# Redesigning a minibinder against a barstar domain protein

The target is a bacterial barstar (barnase inhibitor) domain-containing protein.

Target sequence: MKDKPVKYWIRTEIEEIIKEKQVDRKLFYEYSKWEYQKVIHRFYYAFADYKKYPRVELSYCWLHFREELKEIGFASEDIGWECMLAELKEQLPYDWEKKVYLILSDGWVYEGYIDTIIDVLGEADGLLEDFYVVTPQFDKFAAYSDDGGCLVFYKK

Starting binder: MTREEVEQIVEDWLRENKKLIEGLNVDFQVYDDVPENGGLLVFQVDIPDDGRVFQFFAPKSLSPEAIKAKVIYKLTAYFEFRRKRR

Backbone model:
């Protein structure tokens, strides 16, 4: 009988989708554990209220964002999962010929082109907890709230 | 919301969705004292025959109605995903 939950990774389902769709890893690169810790720490440092919440976690991180962040966009899952994901390109100002970070709530980080990220996440409706799409300058990002069923777009 | 109430929600869902889970043995557990998860409730779905596990989370402060809605949503989404791949 298990007296604690097992170690689970949302990444497991994402990797299954990647294999199924035969995604080119040059378009959707998985970071090593050393590399992804740096990205997550930069994300926290840039966007989380670390002084008030020094133990911030990726799950429900949106409860702990810095007050000075500016909300620059919103997309509800009510328009459809794929339609909501398409708003990543429409509402986050960025040069889409360049890669962005995808941070999963379980602490795994990918770097990929937005069209590939949207394609992979399109198969994952309902499977994900919170996730974050972050520009490499750490000046703006989109946050998916699973409880809210929405993407919210922020800049410093 | 008690563990027994959540378990009843899951049992009802399993009974109502036999076609979706067709033939799978599904175990469900709730953990409410997991320090590593920042005090979140941890919901765990096991499919022993496939060796698969799925987890999702909720703050303890959610209303019983919100917890019920999330459990139903996550179960439906996960087993729809699994069915498409069978």
């Amino acid at each position: 009988m298990k007296d604690k939950p097992v170690k689970y990774w949302i990444r497991t389902e994402i990797e299954e989708i990647i294999k199924e769709k035969q995604v080119d890893r040059k378009l959707f690169y998985e970071y090593s554990k050393w590399e992804y810790q740096k990205v997550i720490h930069r994300f926290y440092y840039a966007f989380a209220d670390y002084k008030k919440y020094p133990r911030v976690e990726l799950s429900y991180c949106w409860l702990h964002f810095r007050e000075e962040l500016k909300e620059i966009g919103f997309a509800s899952e009510d328009i459809g999962w794929e339609c909501m994901l398409a708003e990543l390109k429409e509402q986050l100002p960025y040069d889409w010929e360049k890669k962005v970070y995808l941070i999963l709530s379980d602490g795994w980080v990918y770097e990929g082109y937005i069209d590939t990220i949207i394609d992979v996440l399109g198969e994952a409706d309902g499977l994900l907890e919170d996730f974050y799409v972050v520009t490499p300058q750490f000046d703006k990002f989109a946050a998916y709230s699973d409880d809210g069923g929405c993407l919210v777009f922020y800049k410093k | 919301m008690t563990r027994e109430e959540v378990e009843q929600i899951v049992e009802d869902w399993l009974r109502e969705n036999k076609k979706l889970i067709e033939g799978l043995n599904v175990d469900f557990q709730v953990y409410d004292d997991v320090p590593e998860n920042g005090g979140l409730l941890v919901f765990q779905v096991d499919i022993p025959d496939d060796g698969r596990v799925f987890q999702f989370f909720a703050p303890k402060s959610l209303s019983p109605e919100a917890i019920k809605a999330k459990v139903i949503y996550k179960l439906t989404a996960y087993f729809e995903f699994r069915r498409k791949r069978r």

Every structure and outcome here comes from computational prediction, with nothing measured in a lab.

## Glutamine 55 to glutamate, tyrosine 78 to leucine

With the starting design as the baseline, these substitutions sharply lower predicted affinity. Gln55, on the binder's third strand, originally hydrogen-bonds to the backbone of target Val6 and rests against Tyr8. Tyr78, on the binder's second helix, leans on target Leu127.

The mutant cannot be placed reliably on the target. Glutamate lacks glutamine's hydrogen-bond donor and leucine has less reach than tyrosine, so either could be responsible. The starting design remains the current lead.

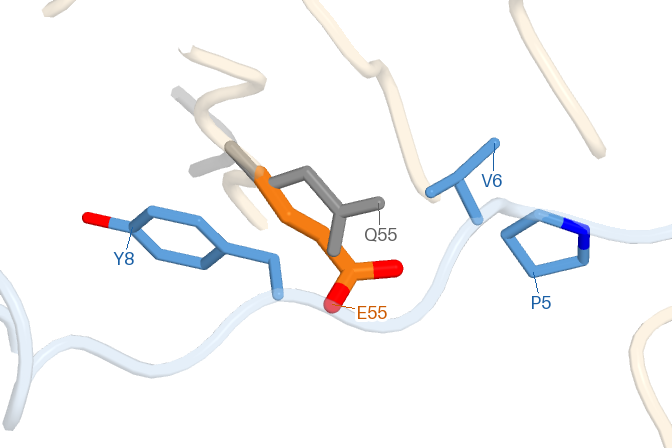
Glutamine 55 to glutamate near target Pro5, Val6 and Tyr8, with the old side chain gray, the new one orange and target residues blue. Throughout, dashed lines are the polar contacts of just the one model drawn; the discussion ignores those that don't recur across predictions.

## Glycine 38 to isoleucine, phenylalanine 57 to leucine

Once this mutant is adopted, the binder is predicted to bind more tightly. On the third strand, Phe57 lay against target Glu129 and made a backbone hydrogen bond to Tyr60. Leu57 swaps those roles, packing against Tyr60 and bonding through the backbone to Glu129. Binder Arg85 also settles against target Glu20.

On the second strand, Gly38 only grazed target Glu57, and Ile38 finds no lasting partner. The smaller leucine may fit better, though the credit cannot be divided. Both substitutions enter the current lead.

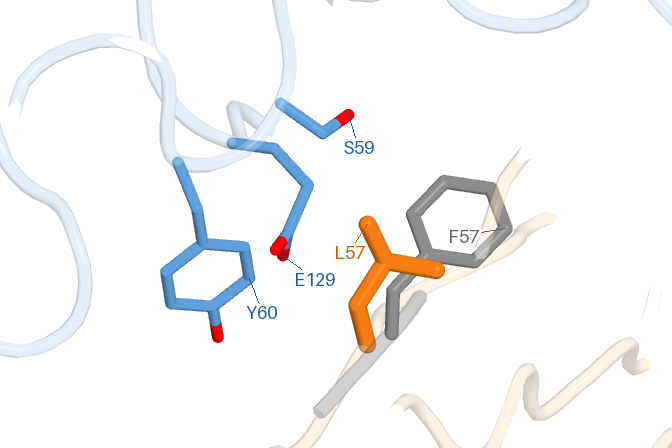
Phenylalanine 57 to leucine, with target Ser59, Tyr60 and Glu129.

## Tyrosine 31 to phenylalanine, glutamine 55 to arginine

If the binder takes these substitutions, the complex is expected to form about as readily. Phe31, on the first strand, still covers target Asp3, Lys4 and Pro5, but loses tyrosine's hydrogen bond to the Lys2 backbone. Arg55 keeps the bond to target Val6 while giving up Gln55's contact with Trp9 in the current lead.

Elsewhere, small gains accompany the loss of binder Arg82's salt bridge to target Glu16. The hydroxyl at 31 appears dispensable, but neither substitution is kept.

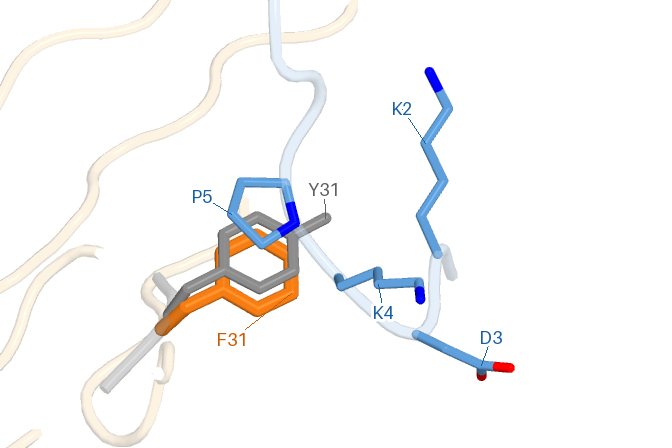
Tyrosine 31 to phenylalanine, with target Lys2, Asp3, Lys4 and Pro5.

## Alanine 58 to valine, arginine 82 to glutamate

These changes severely undermine the modelled interaction, and both are dropped. Ala58, on the third strand, only brushed target Tyr60, and Val58 holds no contact. On the second helix, Glu82 forfeits arginine's salt bridge to target Glu16, and binder Arg85 loses its bridge to Glu123.

The previous mutant tolerated losing the Glu16 bridge, so the damage may instead come from repulsion between glutamates, or from the bulkier valine.

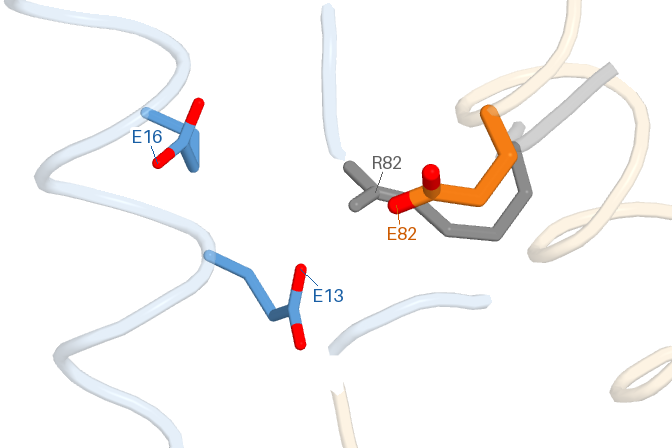
Arginine 82 to glutamate, with target Glu13 and Glu16.

## Valine 34 to arginine, arginine 52 to tyrosine, lysine 74 to histidine

Against the current lead, predicted affinity falls steeply, and no dependable binding arrangement emerges. Val34, on the first strand, had touched target Pro5, while Arg52, on the third, paired with Glu16. Lys74, on the second helix, bridged target Glu129 and Asp146 and hydrogen-bonded to the backbone of Gly126 and Leu128.

Short, mostly neutral histidine seems a poor stand-in there, although any of the three changes could contribute. None is kept.

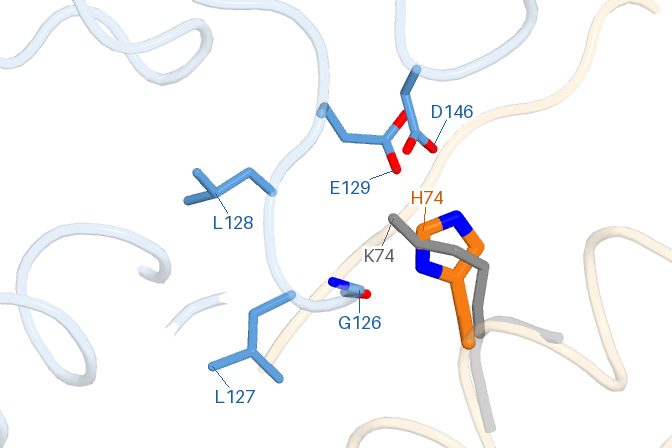
Lysine 74 to histidine, overlaid on the earlier design's pose, with target Gly126, Leu127, Leu128, Glu129 and Asp146.

## Arginine 52 to tyrosine, lysine 70 to asparagine

With this pair in place, the binder is expected to bind far more loosely, and its position is again uncertain. Lys70, on the second helix, had hydrogen-bonded to target Tyr60 and formed salt bridges with Glu129, Asp146 and Asp147. Asparagine is short and uncharged, and Tyr52 cannot reproduce arginine's salt bridge to target Glu16.

Stripping positive charge from opposite these acidic patches is the likely problem. The current lead stands.

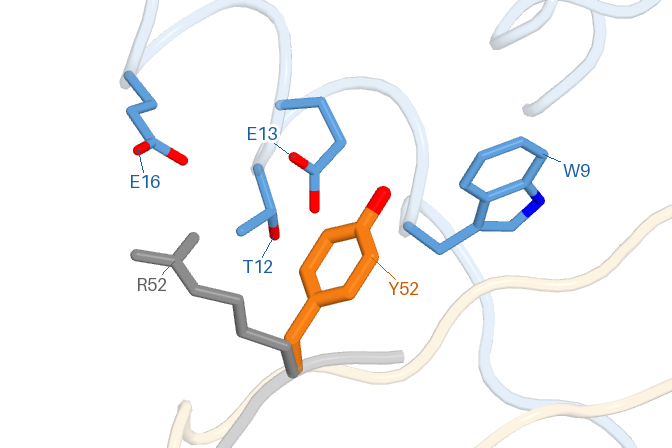
Arginine 52 to tyrosine, overlaid on the earlier design's pose, with target Trp9, Thr12, Glu13 and Glu16.

## Leucine 57 to phenylalanine, phenylalanine 81 to histidine, arginine 85 to tyrosine

Given these substitutions, the complex is predicted to form much less readily, so they are discarded. Late in the second helix, Phe81 spanned target Glu13, Ile17 and Leu127, whereas the more polar His81 touches only Leu127. Tyr85 trades arginine's salt bridges to target Glu20 and Glu123 for a hydrogen bond to Glu123.

Phe57 rests on target Glu129 but lacks leucine's contact with Tyr60. Binder Phe54 and Arg82 lose contacts too, suggesting a broad loosening.

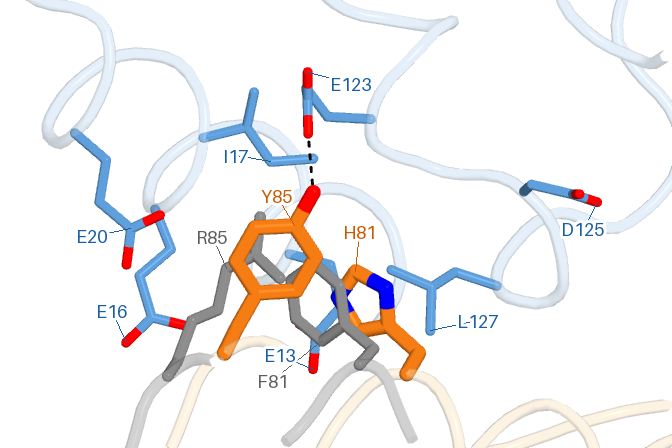
Phenylalanine 81 to histidine and arginine 85 to tyrosine, with target Glu13, Glu16, Ile17, Glu20, Glu123, Asp125 and Leu127.

## Tyrosine 31 to phenylalanine, leucine 40 to alanine, arginine 82 to leucine

This combination weakens the computed interaction and is not retained. On the second strand, Ala40 no longer reaches target Tyr60 as leucine did, and Leu82 cannot pair with target Glu16. Phe31 again keeps its packing while losing the hydrogen bond to target Lys2.

Because Phe31 was tolerated in an earlier mutant, suspicion falls on positions 40 and 82.

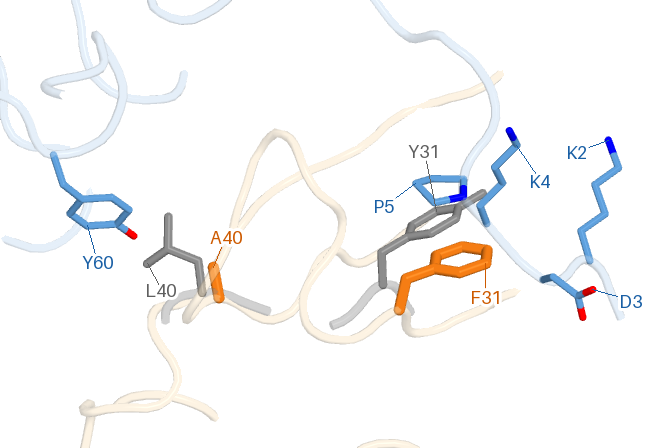
Tyrosine 31 to phenylalanine and leucine 40 to alanine, with target Lys2, Asp3, Lys4, Pro5 and Tyr60.

## Tyrosine 31 to arginine, leucine 40 to phenylalanine

Relative to the current lead, this pair lowers predicted affinity. Phe40 still meets target Tyr60, but Arg31 merely skims Lys4 and Val6, where tyrosine lay along Asp3 through Pro5. Binder Val42, Gln44 and Val53 also let go of target Pro5 and Val6.

A flat ring at 31 probably holds the target's N-terminal stretch better than a flexible, charged chain does. Neither change stays.

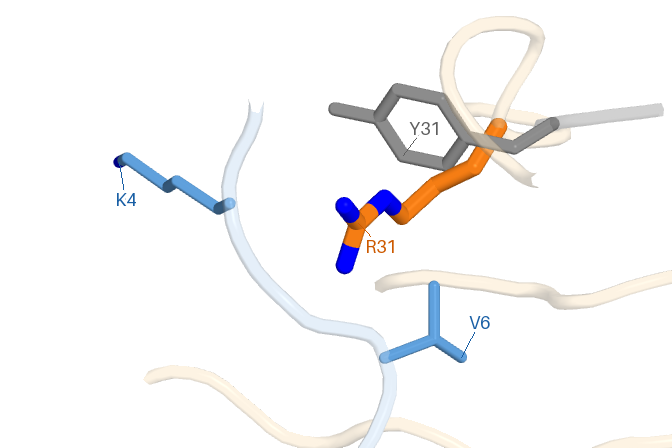
Tyrosine 31 to arginine, with the old binder overlaid on the new pose, near target Lys4 and Val6.

## Leucine 57 to tyrosine, tyrosine 78 to aspartate

Carrying these substitutions, the binder is predicted to hold the target far more loosely, with no trustworthy placement. Tyr57 brings a large ring to where leucine fitted between target Tyr60 and Glu129. Asp78 replaces the ring on target Leu127 with a negative charge near Glu13.

Crowding, lost packing and repulsion are all plausible. The current lead is unchanged.

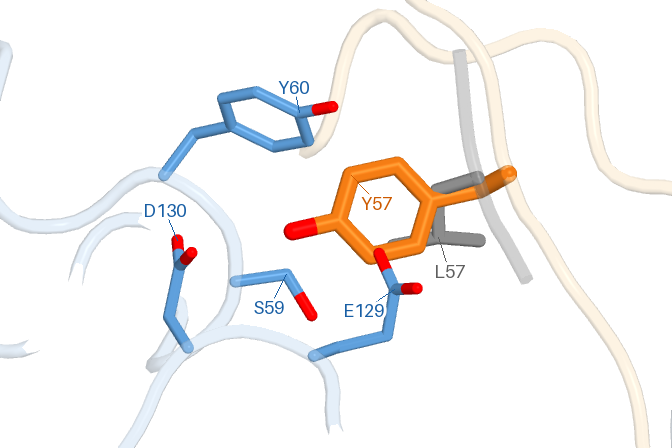
Leucine 57 to tyrosine, overlaid on the earlier design's pose, with target Ser59, Tyr60, Glu129 and Asp130.

## Valine 42 to isoleucine, lysine 74 to arginine

After these conservative swaps, the complex is expected to form less readily. Ile42, on the second strand, touches target Pro5 just as valine did. Arg74 preserves the salt bridges to target Glu129 and Asp146, but one backbone hydrogen bond shifts from Leu128 to Leu127, and binder Phe54 slips off Leu127.

Arginine's broader tip may disturb this target loop, though the contacts only partly explain the decline. Both swaps are dropped.

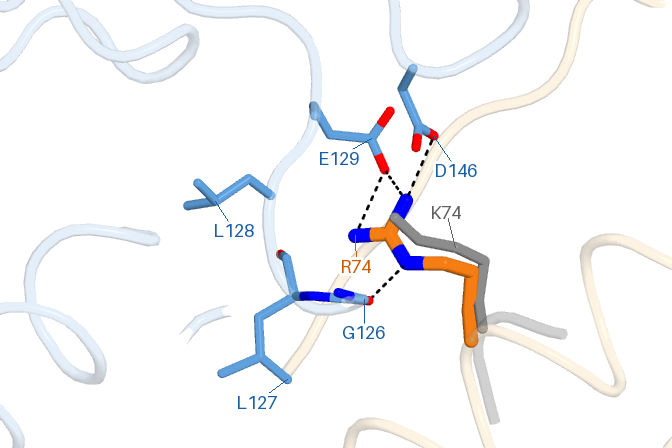
Lysine 74 to arginine, with target Gly126, Leu127, Leu128, Glu129 and Asp146.

## Asparagine 37 to serine, phenylalanine 56 to tyrosine, arginine 85 to leucine

Together, these changes greatly weaken the predicted interaction and are set aside. Loop position 37 has no steady partner before or after, and position 56, on the third strand, only skirts the target's acidic residues. Leu85 rests on target Glu16, abandoning arginine's salt bridges to Glu20 and Glu123.

Binder Val42, Phe54 and Lys70 also lose contacts. The missing charge is a likely cause, though Tyr56 may shift the binder as well.

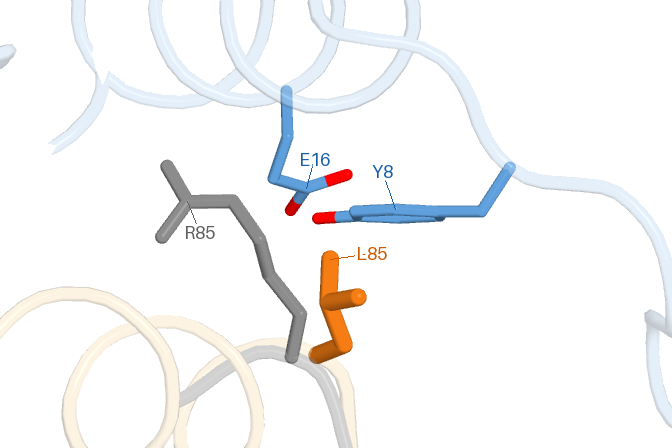
Arginine 85 to leucine, with the old binder overlaid on the new pose, near target Tyr8 and Glu16.

## Glutamine 55 to asparagine, lysine 74 to glutamine

Compared with the current lead, predicted affinity drops heavily, and the mutant has no convincing position on the target. Asn55 may be too short for glutamine's bond to the backbone of target Val6. Gln74 can donate hydrogen bonds but cannot form lysine's salt bridges to target Glu129 and Asp146.

As with histidine, the result is consistent with a need for positive charge at 74. Neither substitution is kept.

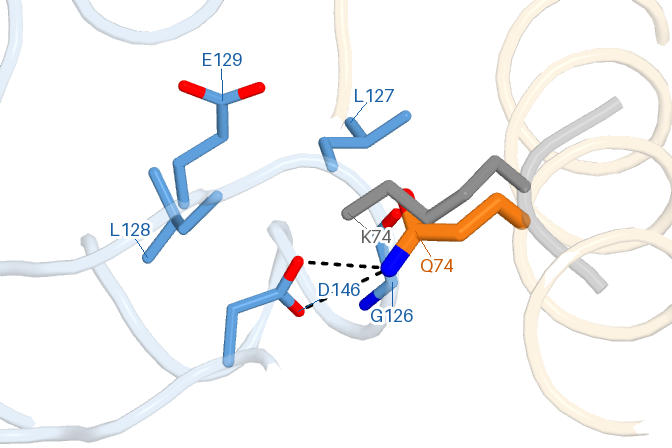
Lysine 74 to glutamine, with target Gly126, Leu127, Leu128, Glu129 and Asp146.

## Proline 35 to leucine, isoleucine 47 to leucine, tyrosine 78 to tryptophan

Once these substitutions are made, the binder is predicted to grip the target more tightly. Trp78 keeps tyrosine's packing on target Leu127 and adds a hydrogen bond to Glu13, a dual role suited to its large ring and NH group. On the first strand, Leu35 reaches target Glu57, where proline had no contact, and neighboring binder Glu36 now engages target Tyr53 and Arg55.

Position 47, on the second strand, still makes no lasting contact. Binder Lys70 loses its bond to target Tyr60, and Arg85 its bridge to Glu123. The gain belongs to the set, and all three join the current lead.

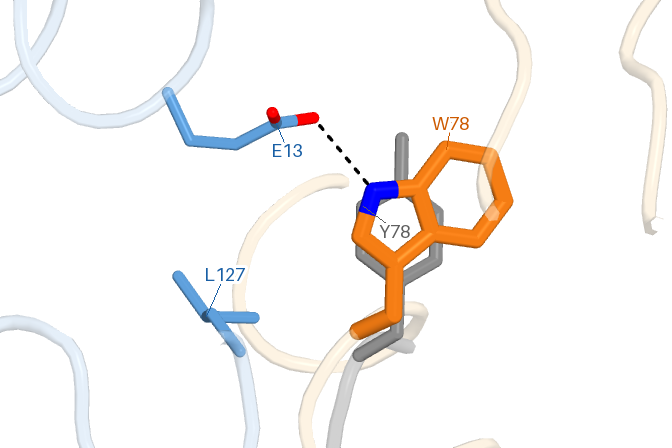
Tyrosine 78 to tryptophan, with target Glu13 and Leu127.

## Isoleucine 38 to aspartate, leucine 57 to phenylalanine

With these changes, the modelled complex forms far less readily. In the current lead, Ile38 now nestles against target Tyr60 and Leu63, and charged Asp38 keeps neither contact. Phe57 returns to its original arrangement, packing on target Glu129 instead of Tyr60.

Binder Leu35 and Glu36 lose their new contacts as well, suggesting that hydrophobic packing around Tyr60 supports this whole edge. Both changes are discarded.

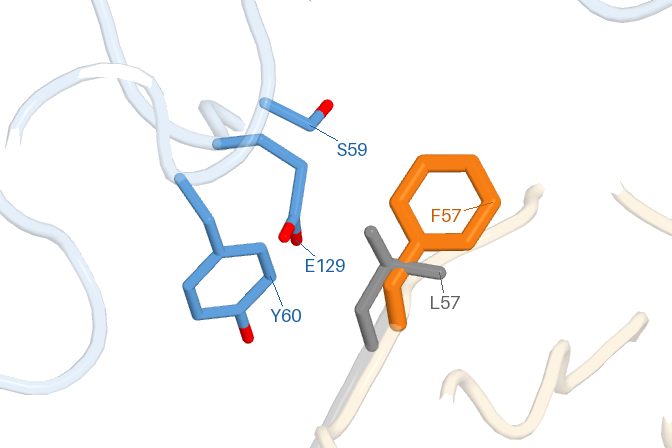
Leucine 57 to phenylalanine, with target Ser59, Tyr60 and Glu129.

## What this target wants from a binder

The best design carries Leu35, Ile38, Leu47, Leu57 and Trp78. Its interface is modelled with confidence, and it is predicted to bind far better than the starting design.

Final binder: MTREEVEQIVEDWLRENKKLIEGLNVDFQVYDDVLENIGLLVFQVDLPDDGRVFQFLAPKSLSPEAIKAKVIYKLTAWFEFRRKRR

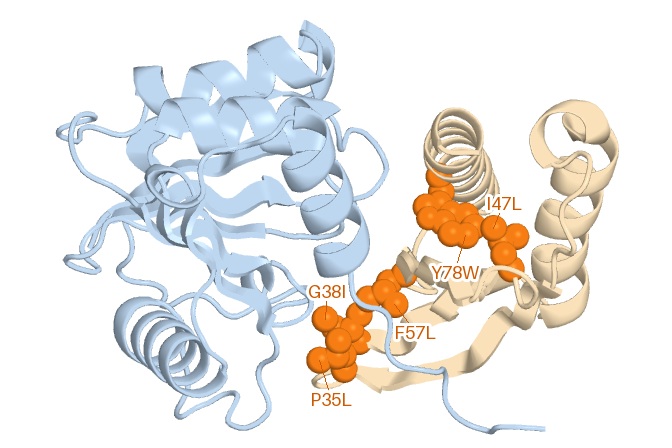
The final complex, with the target pale blue, the binder pale orange and side chains that differ from the start as orange spheres.

Since every mutant combines substitutions, preferences at single positions are inferences. The predictions favor positive charge facing the target's acidic patches: binder Lys70 and Lys74 at Glu129 and Asp146, Arg52 and Arg82 at Glu16, and Arg85 at Glu20.

They also favor hydrophobic cover, with binder Ile38, Leu40 and Leu57 around target Tyr60, and aromatic Phe54, Trp78 and Phe81 around Leu127. Binder Leu35 and Glu36 extend the interface onto the loop preceding target Tyr60. The target's N-terminal stretch suits a ring at binder position 31 and a long hydrogen-bond donor at 55.

On the binder, the predictions argue against neutralizing those positive charges, placing acids at 38, 55, 78 or 82, shrinking the side chains at 40, 78 or 81, and putting an aromatic ring at 57.